The target is an ABM domain-containing protein from Alphaproteobacteria. Its site combines a helical stretch, rich in charged and aromatic side chains, with the neighbouring strands.

Target sequence: MYIAMNRFKVATGSEGDFETVWRSRDSSLPEVPGFVEFRLLRGKVNDEEGYTLYSSHTVWKSEADFQHWTKSESFRAAHRNAGDHKAIYKGPPVFEGFNVVDGI

Starting binder, an 86-residue minibinder: MKEKVRKALQQDFNDNAIEDFFLYAAFLIDPGDDLNEAKKQFAIFFYSVVEEYQKKYNKKISKKKTKEYLELLFLLMDDMWEKKLQ

The predicted pose of the binder on its target:
């Protein structure tokens, strides 16, 4: 099992737009080989820096399955919007990947 | 480097498209284990987006300029990769 997370700093006031993008996706993700689960996580508000922390959370049977997805048309299609959406982020996303420890 | 690349791309692309290019590069670089593979995947994405962008905004971007923009984005990806390893 492999867990892939991307942390997003979503600009204050853009939370609804951000969540709507994920909620309205016509995602082929459930059909990708090795995919197990997706959740969008909402974290704390940082008033001083003007953002709400979010994380995507995907679960995969293996790290190799995740890496294969990043090289697929499904991955490209999920990220293509041809300049239609406003920038809503306060900085670059942060990726964190974890292999699940067995027997815990 | 990012701001220099942004300024160049602004000749032909709106800010949302430029942020999408930067974001997609990060999505390939951060979890990736092979910079050349990430560049290959980015190029496939980039040419596809440029084709759709030209149709959507009734805009013509020469093949020469398109390649020049890709090369600038590759330099940014080199920088992102180097920083990831630190």
């Amino acid at each position: 099992m492999y867990i892939a997370m991307n942390r997003f700093k979503v600009a204050t006031g853009s939370e609804g737009d951000f969540e709507t993008v994920w909620r309205s996706r016509d995602s082929s993700l459930p059909e990708v080989p090795g995919f197990v689960e997706f959740r969008l996580l909402r974290g704390k508000v940082n008033d001083e820096e003007g953002y709400t922390l979010y994380s995507s959370h995907t679960v995969w049977k293996s790290e190799a399955d995740f890496q294969h997805w990043t090289k697929s048309e499904s991955f490209r299609a999920a990220h293509r919007n041809a300049g239609d959406h406003k920038a809503i982020y306060k900085g670059p996303p942060v990726f964190e990947g974890f292999n699940v420890v067995d027997g815990i | 480097m990012k701001e220099k690349v942004r300024k160049a791309l602004q000749q032909d692309f709106n800010d949302n498209a430029i942020e999408d290019f930067f974001l997609y590069a990060a999505f390939l670089i951060d979890p990736g284990d092979d910079l050349n593979e990430a560049k290959k995947q980015f190029a496939i994405f980039f040419y596809s987006v440029v084709e759709e962008y030209q149709k959507k905004y009734n805009k013509k971007i020469s093949k020469k300029k398109t390649k020049e923009y890709l090369e600038l984005l590759f330099l940014l990806m080199d920088d992102m990769w180097e920083k990831k390893l630190q």

All structures and outcomes here are computed, and none is confirmed by experiment.

The binder's second helix lies against target Phe75, His79, Pro93 and Phe95, while its third faces target Lys71, Arg76 and Arg80. Every substitution is made in the binder, on the best design so far. This is the current lead, initially the starting sequence.

Is the variant with tyrosine in place of Asn14 and asparagine in place of Tyr53 a weaker or stronger partner for the target?

Result: Apparently neither, in the prediction, so the current lead stays. The original residues only graze target Gly83 and Ala82, respectively, and neither replacement makes a lasting contact. Both positions seem peripheral.

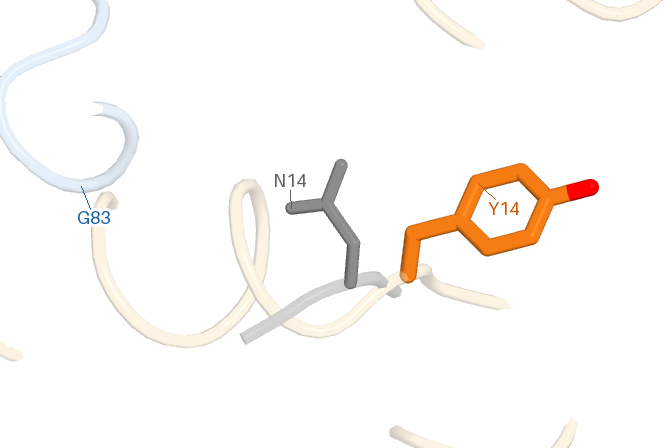
Tyrosine in place of Asn14 near target Gly83, with the old side chain gray, the new one orange and the target blue. The close-ups each come from a single predicted structure, whose polar contacts are dashed; some don't hold up in repeat predictions, and the text doesn't count them.

What is the net effect on binding of tyrosine in place of Pro31 and histidine in place of Lys56?

Result: A large predicted loss. Pro31 rests against target Phe66 and Phe95, its backbone hydrogen-bonded to Gln67, while binder Lys56 forms a salt bridge with target Asp84. The variant cannot be placed reliably on the target, so crowding by tyrosine and loss of the charge pair are only possible explanations.

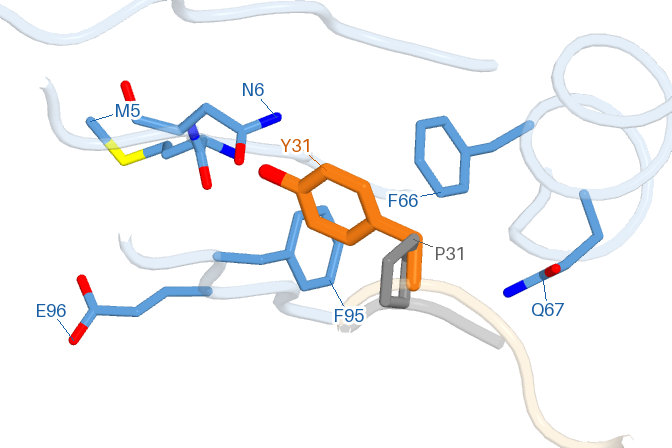
Tyrosine in place of Pro31, overlaid on the earlier pose near target Phe66, Gln67 and Phe95.

Does the variant with tyrosine in place of both Pro31 and Ser48 retain less affinity than the current lead?

Result: Yes, it is predicted to retain far less. Ser48 hydrogen-bonds to target Arg80 in the current lead, but the variant's placement is again uncertain. Both losing pairs share Tyr31, which suggests, without isolating it, that the ring is too bulky there.

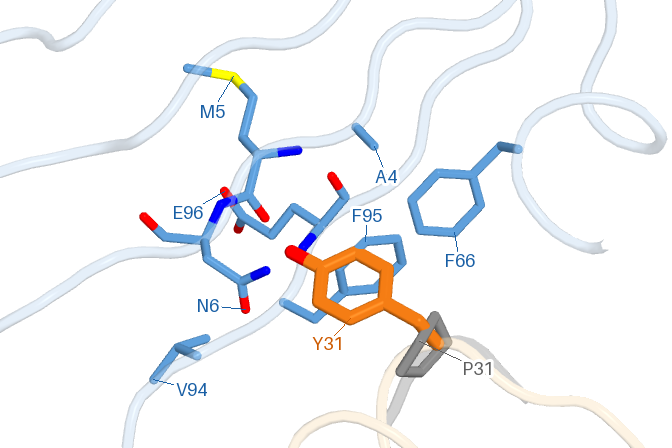
Tyrosine in place of Pro31, overlaid on the earlier pose near target Phe66, Val94 and Phe95.

Could histidine in place of Asn16, with asparagine in place of Asp20, weaken the interaction?

Result: Yes, it is expected to weaken it. Asn16 hydrogen-bonds to the target backbone at His85 and Ala87, whereas binder Asp20 only brushes target Asn81 through Gly83. Histidine may not reproduce those bonds, but without a dependable model of the complex the cause stays open.

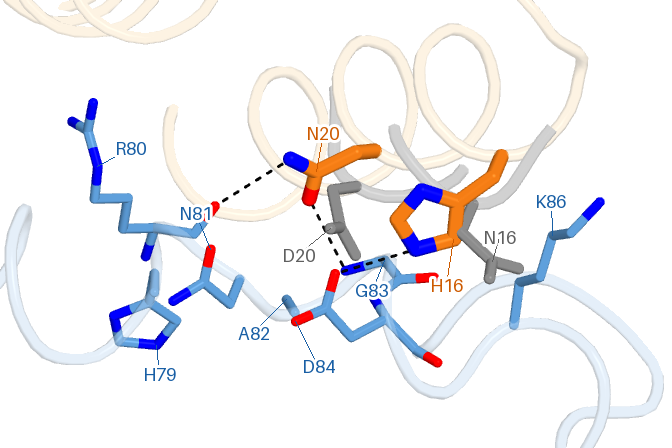
Histidine in place of Asn16 and asparagine in place of Asp20, near target Asn81, Gly83 and Lys86.

Does threonine in place of Asp20 make a weaker or stronger partner?

Result: Stronger, the prediction suggests, and this becomes the current lead. Where aspartate hardly reaches the target, Thr20 hydrogen-bonds to the backbone of target Gly83. A small, neutral hydroxyl group probably settles against backbone more easily than a charge does. Nearby, binder Asn16 shifts from target His85 toward Asp84.

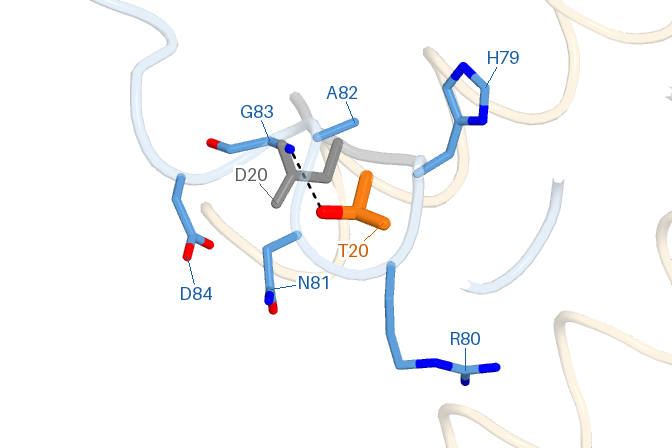
Threonine in place of Asp20, near target Ala82, Gly83 and Asp84.

What is the net effect of glutamine in place of Asp30?

Result: A net gain in predicted binding, and Gln30 is carried forward. Aspartate only skims target Pro93 and Phe95. Glutamine hydrogen-bonds to the backbone of both and lies against target Val94 and Phe95. Its extra reach, and an amide that both donates and accepts hydrogen bonds, plausibly suit exposed strand backbone.

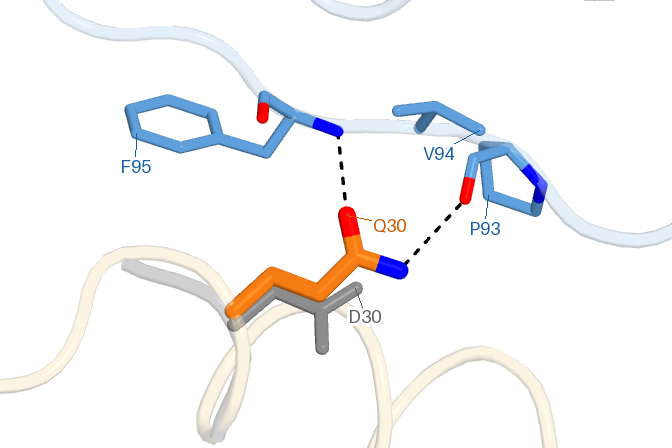
Glutamine in place of Asp30, beside target Pro93, Val94 and Phe95.

Does the variant with glycine in place of Leu28 retain less affinity?

Result: Yes, far less, as computed. Leu28 has only glancing contact with target Thr70 and Phe75, and the variant finds no trustworthy placement, so contacts do not explain the loss. Flexible glycine may destabilize the second helix or remove packing that supports it.

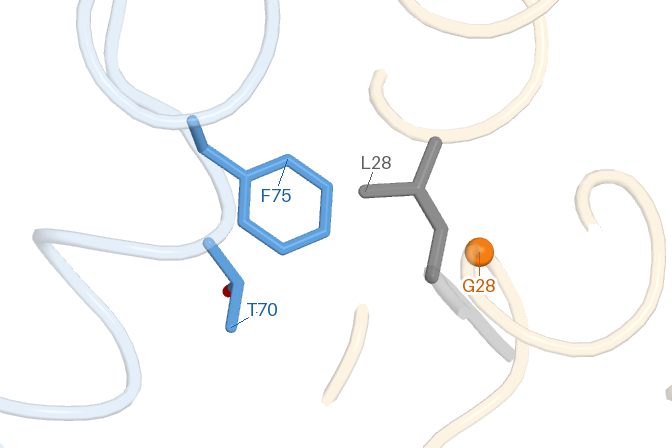
Glycine in place of Leu28, near target Thr70 and Phe75.

Could isoleucine in place of Pro31, with tyrosine in place of Gly32, weaken the interaction?

Result: Unlikely; the pair is predicted to strengthen it, and both join the current lead. Ile31 keeps the backbone bond to target Gln67 and the contact with Phe95, trading Phe66 for Thr70. In the adjoining binder loop, where glycine offers almost nothing, Tyr32 lies against target Gln67 and Lys71 and hydrogen-bonds to Thr70. Binder Glu37 also gains a salt bridge to target Lys71. Neither substitution can take sole credit.

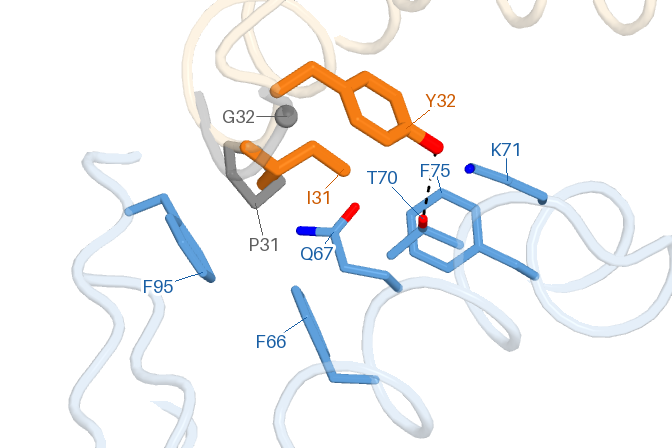
Isoleucine in place of Pro31 and tyrosine in place of Gly32, near target Gln67, Thr70, Lys71 and Phe95.

Is the variant with serine in place of Thr20 and methionine in place of Ile31 a weaker or stronger partner?

Result: Much weaker, by prediction. Ser20 keeps the bond to target Gly83. Met31 still meets target Phe95 and reaches Phe75, but gives up Thr70 and the bond to Gln67, which also loses contact with binder Tyr32. The longer side chain may displace this end of the helix, though serine could contribute to the loss.

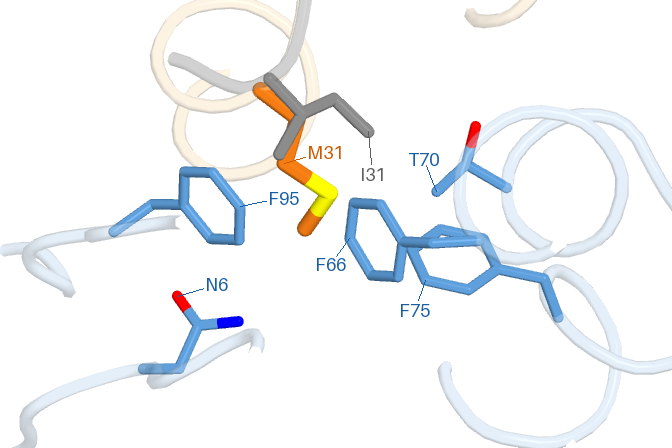
Methionine in place of Ile31, near target Thr70, Phe75 and Phe95.

What is the net effect of lysine in place of Glu37 and glutamine in place of Glu52?

Result: A net loss in modelled binding. Two salt bridges disappear from the third helix. Lys37 no longer engages target Lys71, whose charge it now shares, and Gln52 holds target Arg80 with only packing and a hydrogen bond. This basic face seems to prefer acidic partners, although the two effects are not separated.

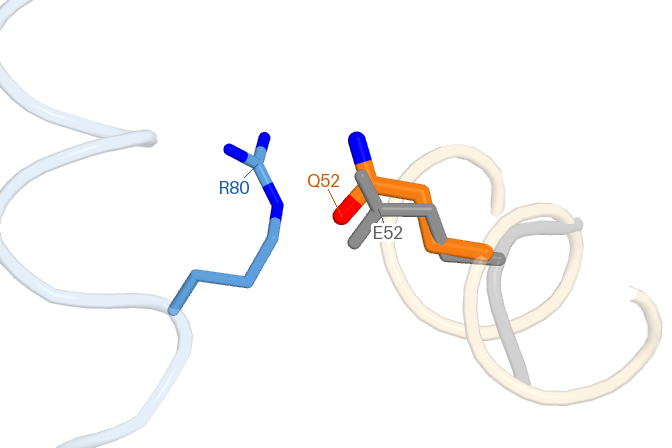
Glutamine in place of Glu52, beside target Arg80.

With serine in place of Thr20 and tryptophan in place of Phe45, does the binder retain less affinity?

Result: Yes, it is expected to retain less. This time Ser20 touches target Ala82 and loses the bond to Gly83. Phe45 spans target Arg76, His79 and Arg80, whereas the larger tryptophan leans only on Arg76 and hydrogen-bonds to the His79 backbone. Either change could be responsible.

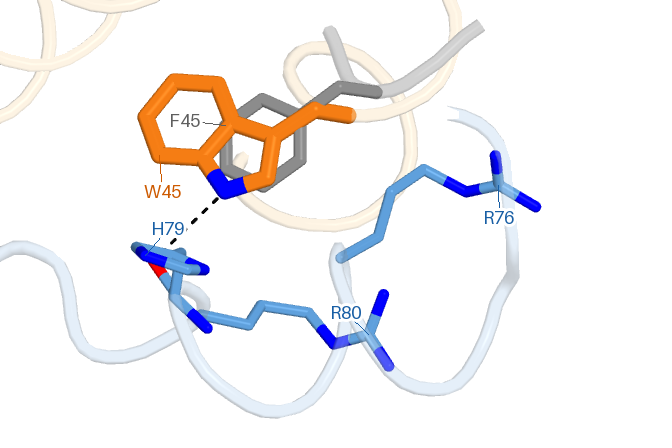
Tryptophan in place of Phe45, near target Arg76, His79 and Arg80.

Could histidine in place of Tyr32 weaken the interaction?

Result: Yes, weakening is predicted. Histidine keeps contact with target Lys71 but loses Gln67 and the hydrogen bond to Thr70. As the only substitution, it shows that this position matters, probably because tyrosine's longer reach and hydroxyl group let it engage all three.

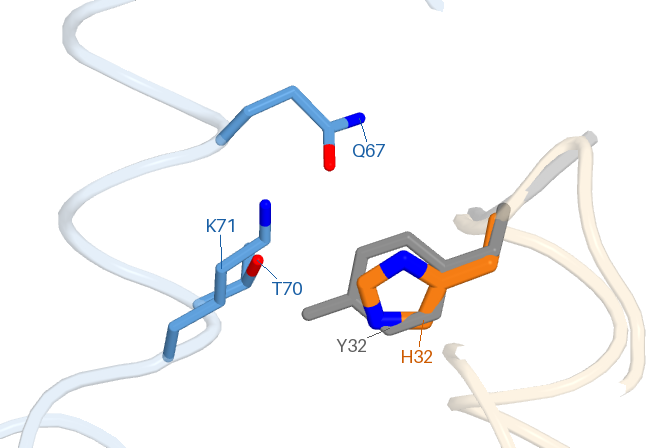
Histidine in place of Tyr32, near target Gln67, Thr70 and Lys71.

Does glutamate in place of Ser48 make a weaker or stronger partner?

Result: Apparently neither, as modelled, so serine stays. Its hydrogen bond to target Arg80 gives way to salt bridges with both Arg76 and Arg80. The cost of stripping water from these charges may cancel their attraction.

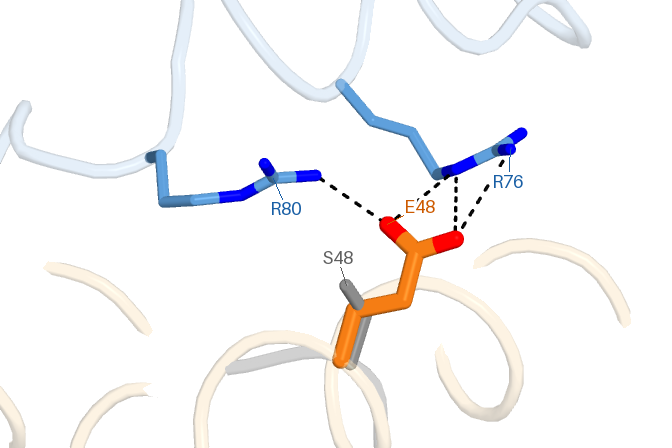
Glutamate in place of Ser48, near target Arg76 and Arg80.

What is the net effect of tyrosine in place of Leu23 and leucine in place of Phe27?

Result: A net gain in predicted binding, and both are kept. Tyr23 preserves leucine's contact with target Ala82 and adds Pro93. One helical turn along, binder Leu27 stays on target Phe75 and exchanges Phe95 for His79. Moving the aromatic bulk may fit the surface better, even though binder Ile31 loses its backbone bond to target Gln67. The credit belongs to the pair.

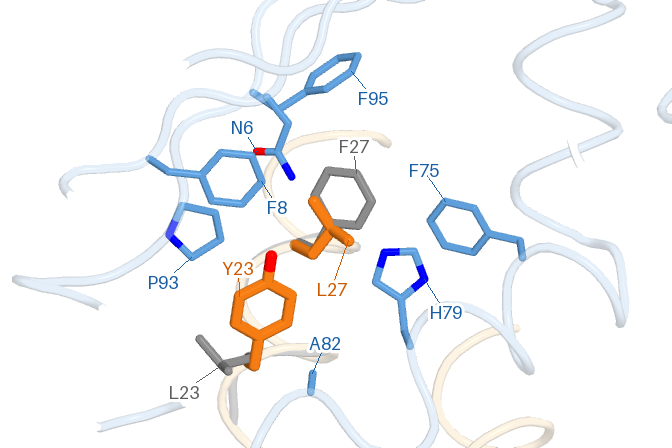
Tyrosine in place of Leu23 and leucine in place of Phe27, near target Phe75, His79, Ala82 and Pro93.

Does this new lead retain less affinity with glutamate in place of Ser48?

Result: No, predicted affinity is about the same, and serine remains. Glutamate again replaces a hydrogen bond with salt bridges to target Arg76 and Arg80, but also approaches the negative charge of target Glu73, which may offset some attraction.

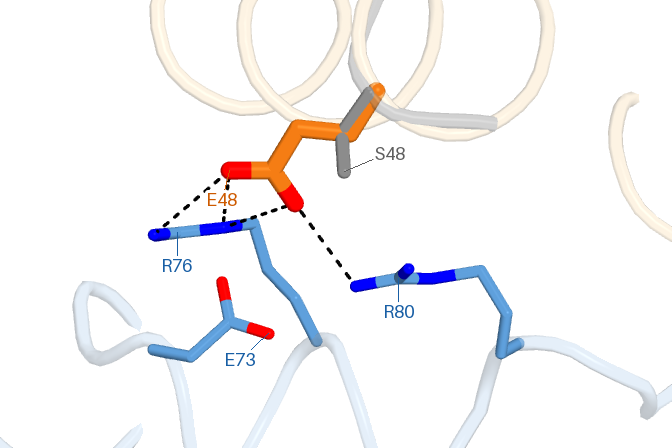
Glutamate in place of Ser48, near target Glu73, Arg76 and Arg80.

Could tyrosine in place of Ser48 weaken the interaction?

Result: Unlikely; it is expected to stay similar, and the current lead stands. The ring trades serine's hydrogen bond for packing along target Arg76, Ala77 and Arg80. This tolerance adds to the suspicion that Tyr31 drives the loss in the earlier double-tyrosine variant.

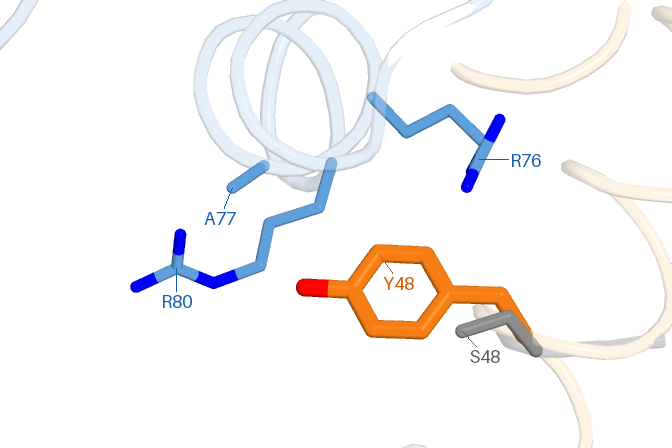
Tyrosine in place of Ser48, near target Arg76, Ala77 and Arg80.

Is the variant with aspartate in place of Glu52 a weaker or stronger partner?

Result: Neither, the prediction suggests, so glutamate stays. The shorter aspartate loses packing against target Arg80 but preserves the salt bridge. Charge seems to matter more here than length.

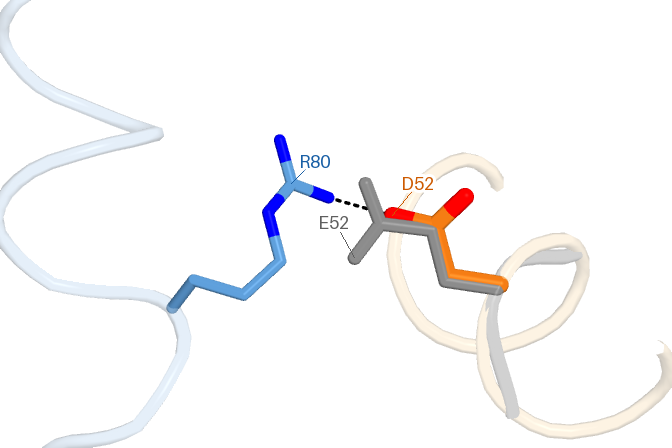
Aspartate in place of Glu52, beside target Arg80.

What is the net effect of aspartate in place of Asn16 and alanine in place of Ile31?

Result: A large loss in computed binding. Asn16 hydrogen-bonds to target Asp84, whereas aspartate sets one negative charge beside another. Ala31 keeps target Phe95 and regains the backbone bond to Gln67, but no longer reaches Thr70. Repulsion and reduced packing may both contribute.

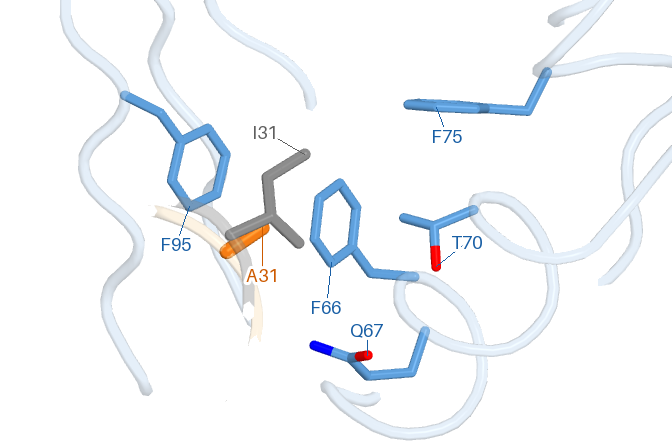
Alanine in place of Ile31, near target Gln67, Thr70 and Phe95.

The best design overall carries Thr20, Tyr23, Leu27, Gln30, Ile31 and Tyr32. It is predicted to bind far better than the start, with a confidently modelled interface.

Its sequence: MKEKVRKALQQDFNDNAIETFFYYAALLIQIYDDLNEAKKQFAIFFYSVVEEYQKKYNKKISKKKTKEYLELLFLLMDDMWEKKLQ

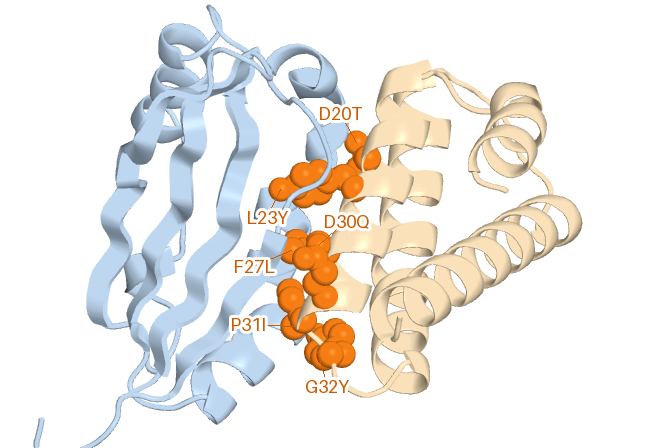
The final complex, with the target pale blue, the binder pale orange and side chains that differ from the start as orange spheres.

What, then, does this target want? Along the binder's second helix, the predictions favor neutral hydrogen-bonding side chains: Thr20 for the backbone of target Gly83, Gln30 for that of target Pro93 and Phe95, and probably Asn16 beside target Asp84. For packing, they favor binder Tyr23 with Leu27, covering target Ala82, Pro93, Phe75 and His79, and binder Ile31 with Tyr32, covering target Phe95, Thr70, Gln67 and Lys71. On the third helix, they favor keeping Phe45 and the acids at 37 and 52, which face target Lys71 and Arg80. Binder position 48 accepts serine, glutamate or tyrosine about equally.

The predictions disfavor glycine at binder position 28 and histidine at 32. Less certainly, since the evidence comes from paired substitutions, they also disfavor tyrosine, methionine or alanine at 31, histidine or aspartate at 16, serine at 20, tryptophan at 45, and giving up the salt bridges at 37 and 52.